Redesigning a nanobody against an RNA-binding S4 domain-containing protein

The surface covered by this nanobody consisted mainly of two helical stretches and the strand and loop between them, where exposed hydrophobic side chains lay among charged residues and accessible backbone groups. It belonged to an RNA-binding S4 domain-containing protein from a Chitinophagaceae bacterium. All structures and outcomes described here were computed, and none was measured.

Target sequence: MEKEKLRLDKYLWAIRLFKTRSQAGDACDNGKVKFNRENTKASRSVQVGDEYEVKTENKRWVIKVTGLLFKRVQYIDAIKFYTDITPPEELDRIQFQAAVFHTGKRMSKQGRPSKKDKRDLDSFMDI

Starting nanobody: DVQLQASGGGSVQAGGSLRLSCVASQNVFINTIVGWYRQVPGSQRERVALITADKTYYAGSVEGRFTISRDNAKNSIYLQMNNLKPEDSAVYYCRANFFQDYWGQGTQVTVSS

Predicted complex (target, then binder):
Amino acid sequence: MEKEKLRLDKYLWAIRLFKTRSQAGDACDNGKVKFNRENTKASRSVQVGDEYEVKTENKRWVIKVTGLLFKRVQYIDAIKFYTDITPPEELDRIQFQAAVFHTGKRMSKQGRPSKKDKRDLDSFMDI
Amino acid sequence: DVQLQASGGGSVQAGGSLRLSCVASQNVFINTIVGWYRQVPGSQRERVALITADKTYYAGSVEGRFTISRDNAKNSIYLQMNNLKPEDSAVYYCRANFFQDYWGQGTQVTVSS
């Protein structure tokens, strides 16, 4: 009754942005989670309306909390507790990286070593 | 397991219209980022239209001609394409990005002069 506080690491794990609560906590401790563009602690109390920047392995999320979630649920239910407000430029970055990786493998089918092709693609992506 | 199925492509003359549909096997378009992309052979997929929580984005080449919409009750997103040009010919892919990046199988749009 006195406000059950929802820790940020628990919330991020519950909505499935991280596979384990420990990974969510590590992300906070390693500066991969920001509130108001500043690093934030795993123990921060989550509130509806909070906006977080969350860097996961494959995506730099921006989310808005729409509901408090204290237990891990399936993906289809998890999406009811946040709104994904990630800028479209990040979606473009994700798509471009996947396409470049796929193109590298297709380039290697032309008889060139795939390891070397990957290195060339990494140089190209720096542009 | 999430599956996206795109449809509605076809052949039309320049100036014509088509409506693309993408249905999801589960209600995954709510609160997620969804959109349409297109690809011409030998090129990267390019973003055509995207819906985020509160904004809709269009590529400049289609703005004013294409309209993206979302119907959560039908687990569907749509792309209304008006005043089609030969340059719009491509395979069109729907996308949903939430836990993973999900793509439809594509639907061919061919616009002839």
């Amino acid at each position: 009754m006195e406000k059950e506080k929802l820790r940020l690491d628990k919330y991020l794990w519950a909505i499935r942005l991280f596979k384990t609560r420990s990974q969510a906590g590590d992300a906070c401790d390693n500066g991969k989670v920001k509130f108001n563009r500043e690093n934030t602690k795993a123990s921060r109390s989550v509130q509806v309306g909070d906006e977080y920047e969350v860097k996961t392995e494959n995506k730099r999320w921006v989310i808005k909390v729409t509901g408090l979630l204290f237990k891990r649920v399936q993906y289809i239910d998890a999406i009811k507790f946040y709104t994904d407000i990630t800028p479209p430029e990040e979606l473009d970055r994700i798509q471009f990286q996947a396409a470049v990786f796929h193109t590298g493998k297709r380039m290697s089918k032309q008889g060139r070593p795939s390891k070397k092709d990957k290195r060339d693609l990494d140089s190209f992506m720096d542009i | 397991d999430v599956q996206l199925q795109a449809s509605g492509g076809g052949s039309v003359q320049a100036g014509g219209s088509l409506r693309l549909s993408c249905v999801a096997s589960q209600n995954v378009f709510i609160n997620t980022i969804v959109g349409w992309y297109r690809q011409v052979p030998g090129s990267q997929r390019e973003r055509v239209a995207l819906i985020t929580a509160d904004k809709t984005y269009y590529a400049g080449s289609v703005e004013g001609r294409f309209t993206i919409s979302r119907d959560n009750a039908k687990n569907s997103i749509y792309l209304q394409m008006n005043n089609l040009k030969p340059e719009d010919s491509a395979v069109y892919y729907c996308r949903a990005n939430f836990f993973q990046d999900y793509w439809g199988q594509g639907t061919q749009v061919t616009v002839s002069s």

Numbering is sequential along each chain and follows no antibody scheme. At the start, the binder's three variable loops divided the surface: CDR1 met target Ile79, Asp84, Thr86 and Leu91, CDR2 met target Thr83 and Pro88, and CDR3 reached target Lys59, Tyr75 and Leu91. The framework touched target Asp92, Gln95 and Phe96.

Round 1. Mutating phenylalanine 98 to methionine and phenylalanine 99 to histidine, both in CDR3, increased predicted affinity. Met98 rested against target Tyr75 as its predecessor had. Phe99 had only grazed target Arg16 and Trp61, whereas His99 joined the packing on Tyr75, perhaps enclosing that ring better. In the framework, Tyr37 gained contact with target Gln95 while Gln44 left target Phe96. This design became the running best.

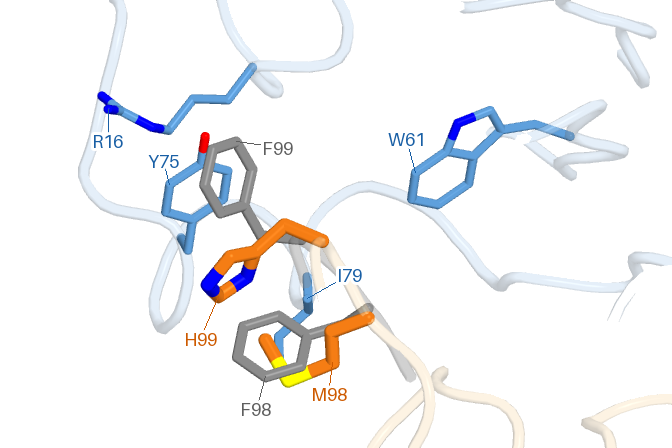
Phenylalanine 98 to methionine and phenylalanine 99 to histidine, with old side chains gray, new ones orange, and target Arg16, Trp61, Tyr75 and Ile79 blue. Only one of the repeated predictions is pictured each time, with dashes for its possible hydrogen bonds; only those that persist from model to model count as bonds in the text.

Round 2. Asparagine 31 to serine and isoleucine 33 to arginine in CDR1, with methionine 98 to serine, were predicted to weaken binding. Asn31 had hydrogen-bonded to target Ile79, Tyr82, Thr83 and Asp84, but the shorter serine held no lasting contact. Arg33 formed a salt bridge with target Asp84, and Ser98 bonded to target Lys59 and Tyr75, apparently too little to replace that network. The mutations were dropped.

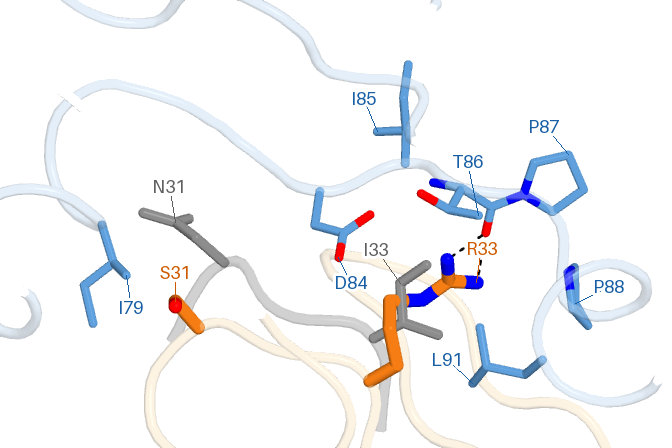
Isoleucine 33 to arginine and asparagine 31 to serine, near target Ile79, Asp84, Thr86 and Leu91.

Round 3. With isoleucine 33 to threonine and, in CDR2, leucine 50 to phenylalanine, predicted affinity decreased sharply. Thr33 traded packing on target Asp84 and Thr86 for a bond to the Thr86 backbone and contact with Pro88. Phe50 reached target Leu91 as well as Pro88, but framework Arg45 lost its backbone hydrogen bond to target Gln95. Added polarity or bulk may have suited this hydrophobic patch poorly, and the running best stood.

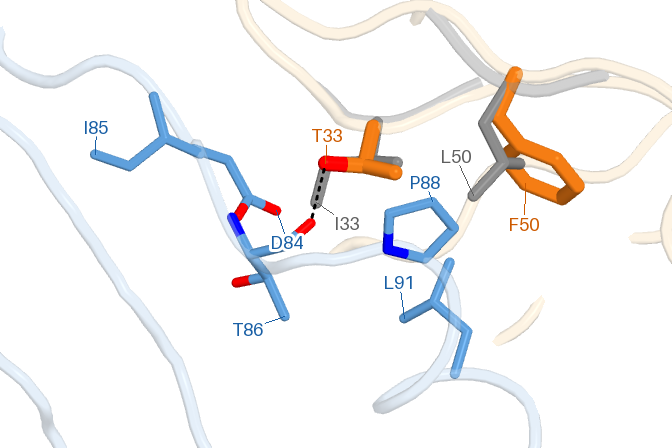
Isoleucine 33 to threonine and leucine 50 to phenylalanine near target Thr86, Pro88 and Leu91, with the old binder overlaid on the new pose.

Round 4. A design carrying glutamine 26 to glycine in CDR1 and arginine 95 to serine in CDR3 was predicted to bind far worse. Position 26 was marginal to the interface in either form. Arg95, however, had lain against target Leu91 and hydrogen-bonded to its backbone, and serine did neither. The binder shifted, plausibly for want of that anchor, and the design was discarded.

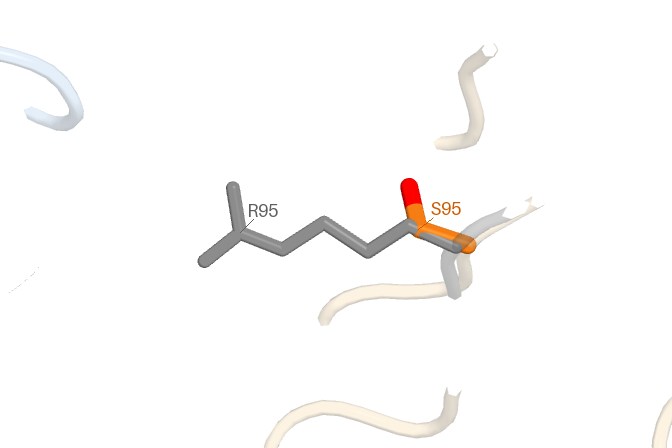
Arginine 95 to serine, with the old binder overlaid on the new pose and no target residue near enough to draw.

Round 5. In CDR3, asparagine 97 to glutamine and histidine 99 to phenylalanine greatly decreased predicted affinity. Asn97 had bonded to target Lys59 and touched Leu91; glutamine, one methylene longer, made only glancing contacts. Although Phe99 packed against target Leu17, Trp61 and Tyr75, the pose moved, and binder Arg45 and Arg95 lost their hydrogen bonds. Neither mutation was kept.

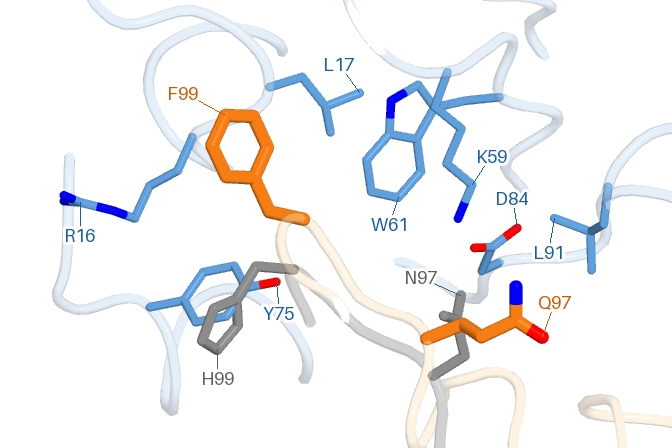
Asparagine 97 to glutamine and histidine 99 to phenylalanine, among target Leu17, Lys59, Trp61, Tyr75 and Leu91.

Round 6. Alanine 53 to arginine in CDR2, paired with asparagine 97 to tyrosine, was predicted to weaken binding greatly. Arg53 touched target Thr83 just as alanine had. Tyr97 lay against target Lys59, Leu91 and Ile94 but lacked the hydrogen bond to the lysine, suggesting that extra packing could not substitute for it. The running best was unchanged.

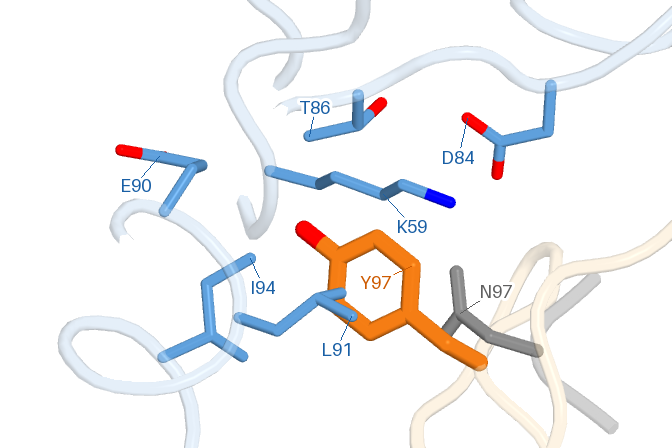
Asparagine 97 to tyrosine, beside target Lys59, Leu91 and Ile94.

Round 7. Predicted affinity increased with valine 28 to isoleucine in CDR1, alanine 53 to glycine, and glutamine 100 to glycine in CDR3. Ile28 kept valine's contact with target Ile76, and position 100 remained unengaged. Gly53 exchanged packing on target Thr83 for a backbone-to-backbone bond with Asp84, while binder Thr52 bonded to the backbone of target Thr86. Removing a methyl group may have let CDR2 settle closer as the pose shifted. All three mutations entered the running best.

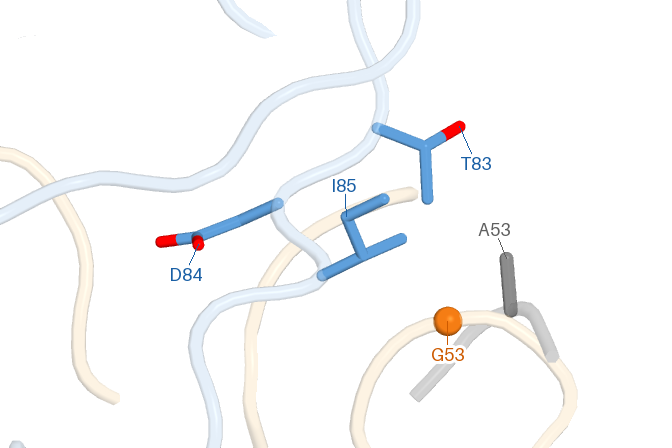
Alanine 53 to glycine, opposite target Thr83, Asp84 and Ile85.

Round 8. Isoleucine 28 to proline and arginine 95 to alanine brought a large decrease in predicted affinity. Pro28 lost target Ile76, and Ala95 lost target Leu91. The displaced binder also gave up the Gly53 backbone bond and the packing of framework Trp103 on target Gln95. Either mutation could have been responsible, and both were dropped.

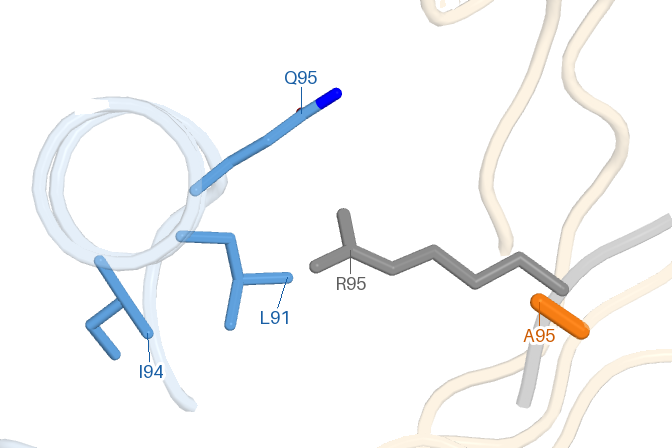
Arginine 95 to alanine, near target Leu91, Ile94 and Gln95.

Round 9. Combining isoleucine 28 to asparagine, tyrosine 57 to phenylalanine in CDR2, and aspartate 101 to phenylalanine in CDR3 gave a design predicted to bind far worse. Polar Asn28 merely brushed target Ile76, Phe57 stayed on target Pro88, and Phe101 reached target Pro113. In the altered pose, binder Arg95 left target Leu91, so the new contact may have come at the expense of established ones. The design was set aside.

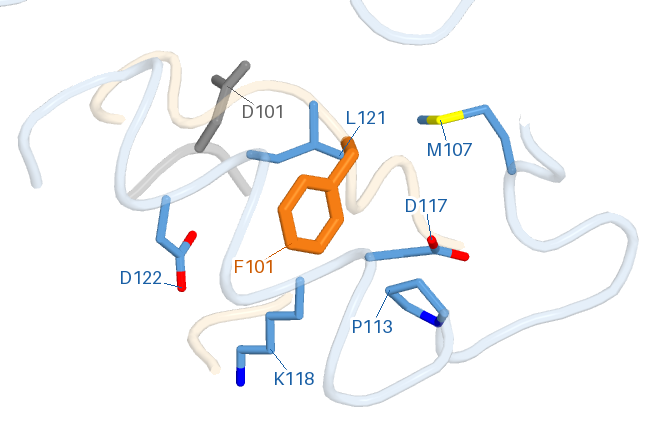
Aspartate 101 to phenylalanine near target Pro113, Asp117 and Lys118, with the old binder overlaid on the new pose.

Round 10. Isoleucine 33 to threonine and arginine 95 to alanine were together predicted to weaken binding severely. Both original residues had packed against target Leu91. Thr33 made only a hydrogen bond to target Asp84, Ala95 made no stable contact, and binder Asn97 also left the leucine as the pose changed. Uncovering Leu91 was a likely cause, and the running best stood.

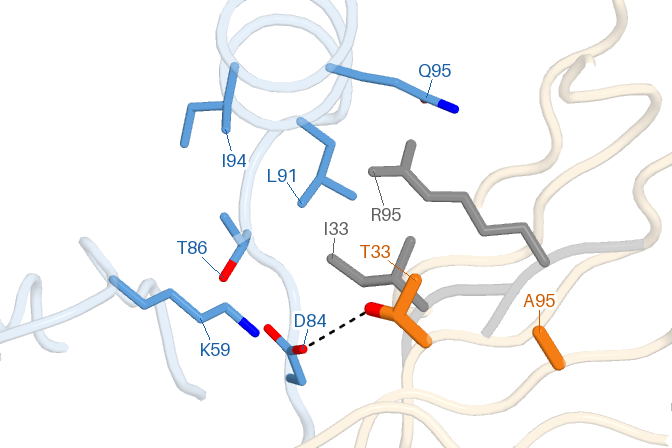
Isoleucine 33 to threonine and arginine 95 to alanine, with target Asp84, Thr86, Leu91 and Gln95.

Round 11. Threonine 32 to arginine in CDR1, tyrosine 57 to arginine and arginine 95 to tyrosine decreased predicted affinity. Arg32 retained contact with target Ile79 and added hydrogen bonds to Tyr82, while Arg57 added a salt bridge to target Glu89. Tyr95 bonded to target Gln95 instead of Leu91, and the binder moved. The new polar contacts may have cushioned that loss, but none of the mutations was retained.

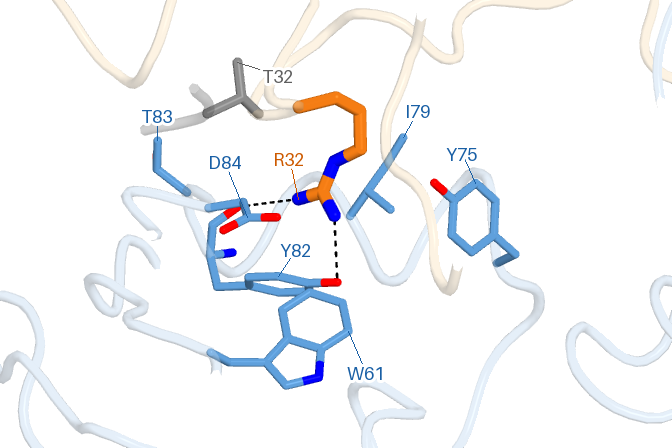
Threonine 32 to arginine, beside target Tyr75, Ile79 and Tyr82.

Round 12. After isoleucine 30 to glutamate in CDR1 and asparagine 97 to leucine, predicted affinity decreased steeply. Ile30 had rested on target Ile79, a hydrophobic partner that charged glutamate did not engage. Leu97 still touched target Leu91 but had no polar group for Lys59. The pose shifted, binder Asn31 lost part of its network, and the pair was discarded.

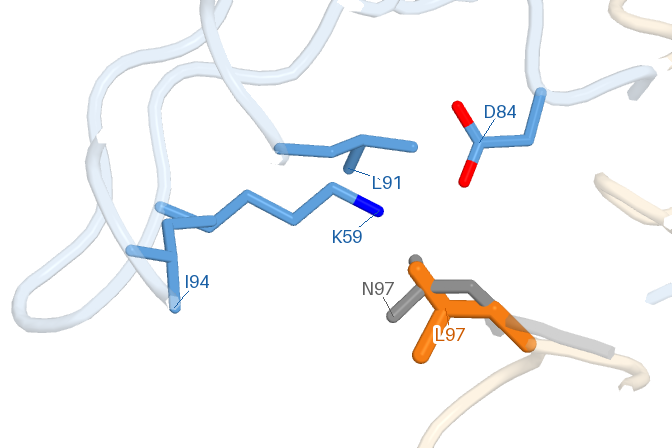
Asparagine 97 to leucine, near target Lys59, Asp84 and Leu91.

Round 13. Isoleucine 33 to proline and, in CDR2, threonine 52 to valine were predicted to strengthen binding. Pro33 preserved packing on target Asp84 and Leu91 and may have stiffened CDR1. Val52, similar to threonine in shape but nonpolar, replaced bonds to the target backbone at Ile85 and Thr86 with packing on Ile85. Binder Gly53 lost its backbone bond too, suggesting that these CDR2 hydrogen bonds were dispensable. This became the running best.

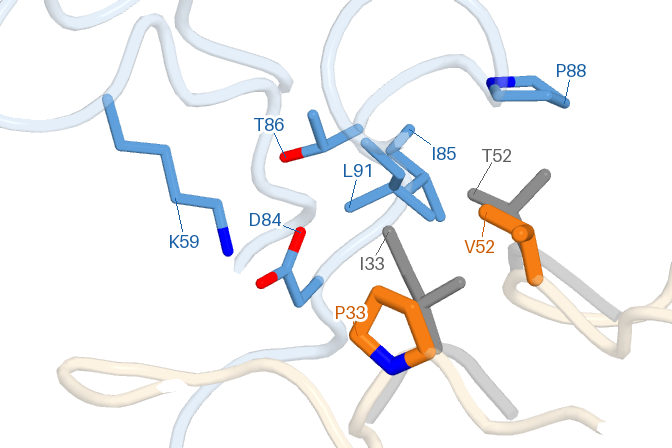
Threonine 52 to valine and isoleucine 33 to proline, with target Asp84, Ile85, Thr86 and Leu91.

Round 14. The design with arginine 95 to asparagine and aspartate 101 to threonine was predicted to bind worse. Asn95, probably too short, lost arginine's hold on target Leu91, and Thr101 stayed peripheral like the aspartate. As the binder repositioned, its Met98 backbone bonded to target Lys59, but its Arg45 released target Gln95. Both mutations were dropped.

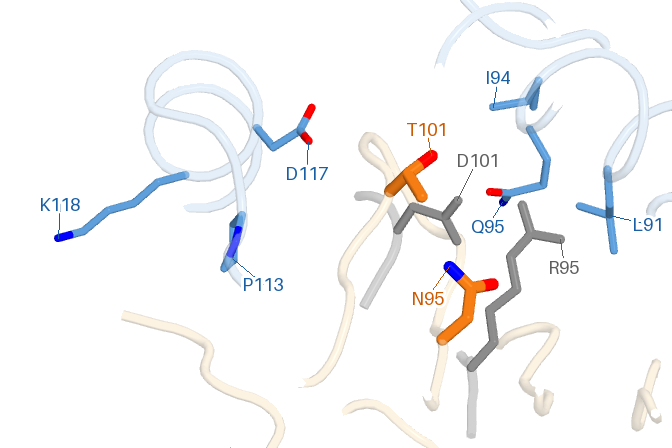
Arginine 95 to asparagine and aspartate 101 to threonine, near target Leu91, Ile94, Gln95 and Asp117.

Round 15. Leucine 50 to methionine and methionine 98 to leucine left predicted affinity essentially unchanged. Met50 touched target Leu91 in addition to Pro88. Leu98 packed against target Tyr75 and Ile79, which Met98 by then only skimmed. These gains were perhaps offset by lost hydrogen bonds, from binder Arg45 to target Gln95 and from binder His99 to target Arg16. The running best was retained.

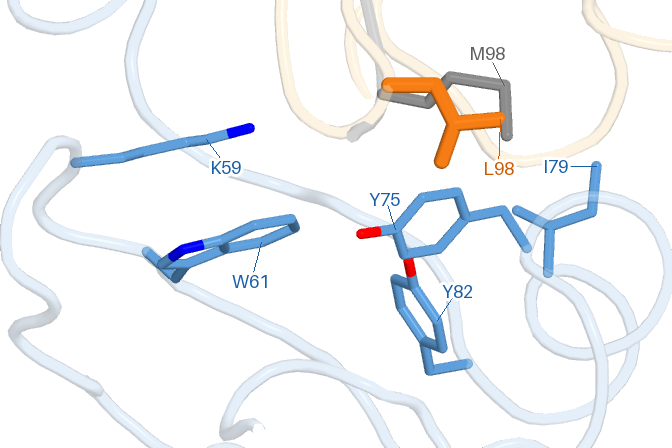
Methionine 98 to leucine, among target Lys59, Trp61, Tyr75 and Ile79.

Round 16. Proline 33 to serine with aspartate 101 to isoleucine decreased predicted affinity. Ser33 bonded to the backbone of target Asp84 but gave up proline's packing there and on Leu91. Ile101 gained contact with target Ile94, yet the pose shifted, separating binder Ile30 from target Ile79 and breaking the bond from binder Asn97 to target Lys59. Neither mutation was carried forward.

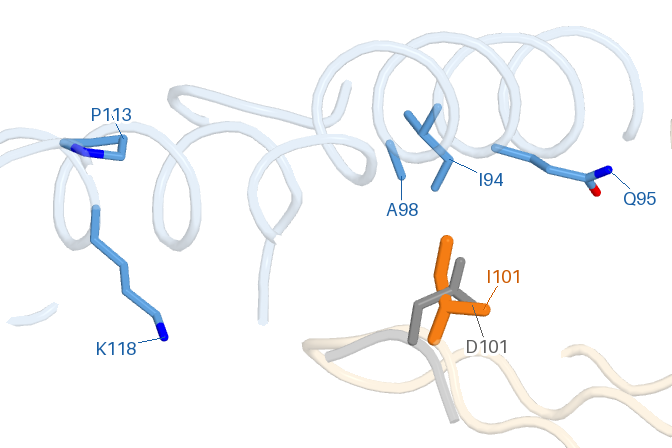
Aspartate 101 to isoleucine, near target Ile94, Gln95 and Pro113.

The best design overall came from round 13 and was predicted to bind far better than the start. It carried Ile28, Pro33, Val52, Gly53, Met98, His99 and Gly100.

Final nanobody: DVQLQASGGGSVQAGGSLRLSCVASQNIFINTPVGWYRQVPGSQRERVALIVGDKTYYAGSVEGRFTISRDNAKNSIYLQMNNLKPEDSAVYYCRANMHGDYWGQGTQVTVSS

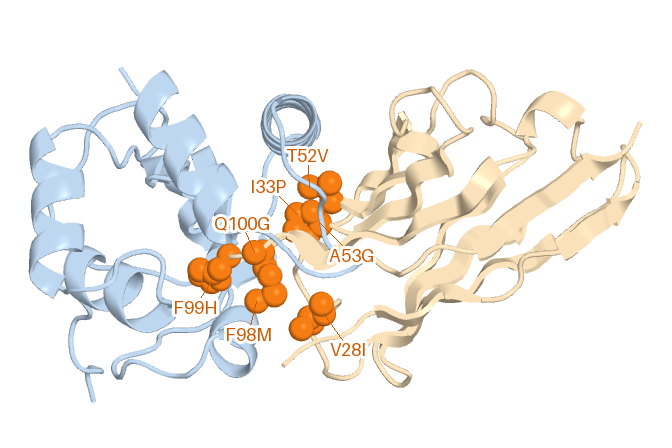
The final complex, with the target pale blue, the binder pale orange, and side chains that differ from the start as orange spheres.

Because mutations always came in groups, the preferences of single positions remain inferences. The predictions favored three polar anchors on the binder: Asn31 along the target from Ile79 to Asp84, Arg95 on target Leu91, and Asn97 at target Lys59. Around these they favored nonpolar packing, with isoleucines 28 and 30 on target Ile76 and Ile79, proline or isoleucine 33 on target Leu91, Val52 on target Ile85, and leucine or methionine 50 on target Pro88. A small residue at binder position 53 and histidine at 99, against target Arg16, Trp61 and Tyr75, also accompanied predicted gains. Framework Tyr37, Arg45 and Trp103 held target Gln95, and framework Arg47 paired with target Asp92. The predictions disfavored replacing any of the three anchors or putting polar side chains at binder positions 28, 30 and 33, even when new salt bridges or hydrogen bonds appeared in exchange.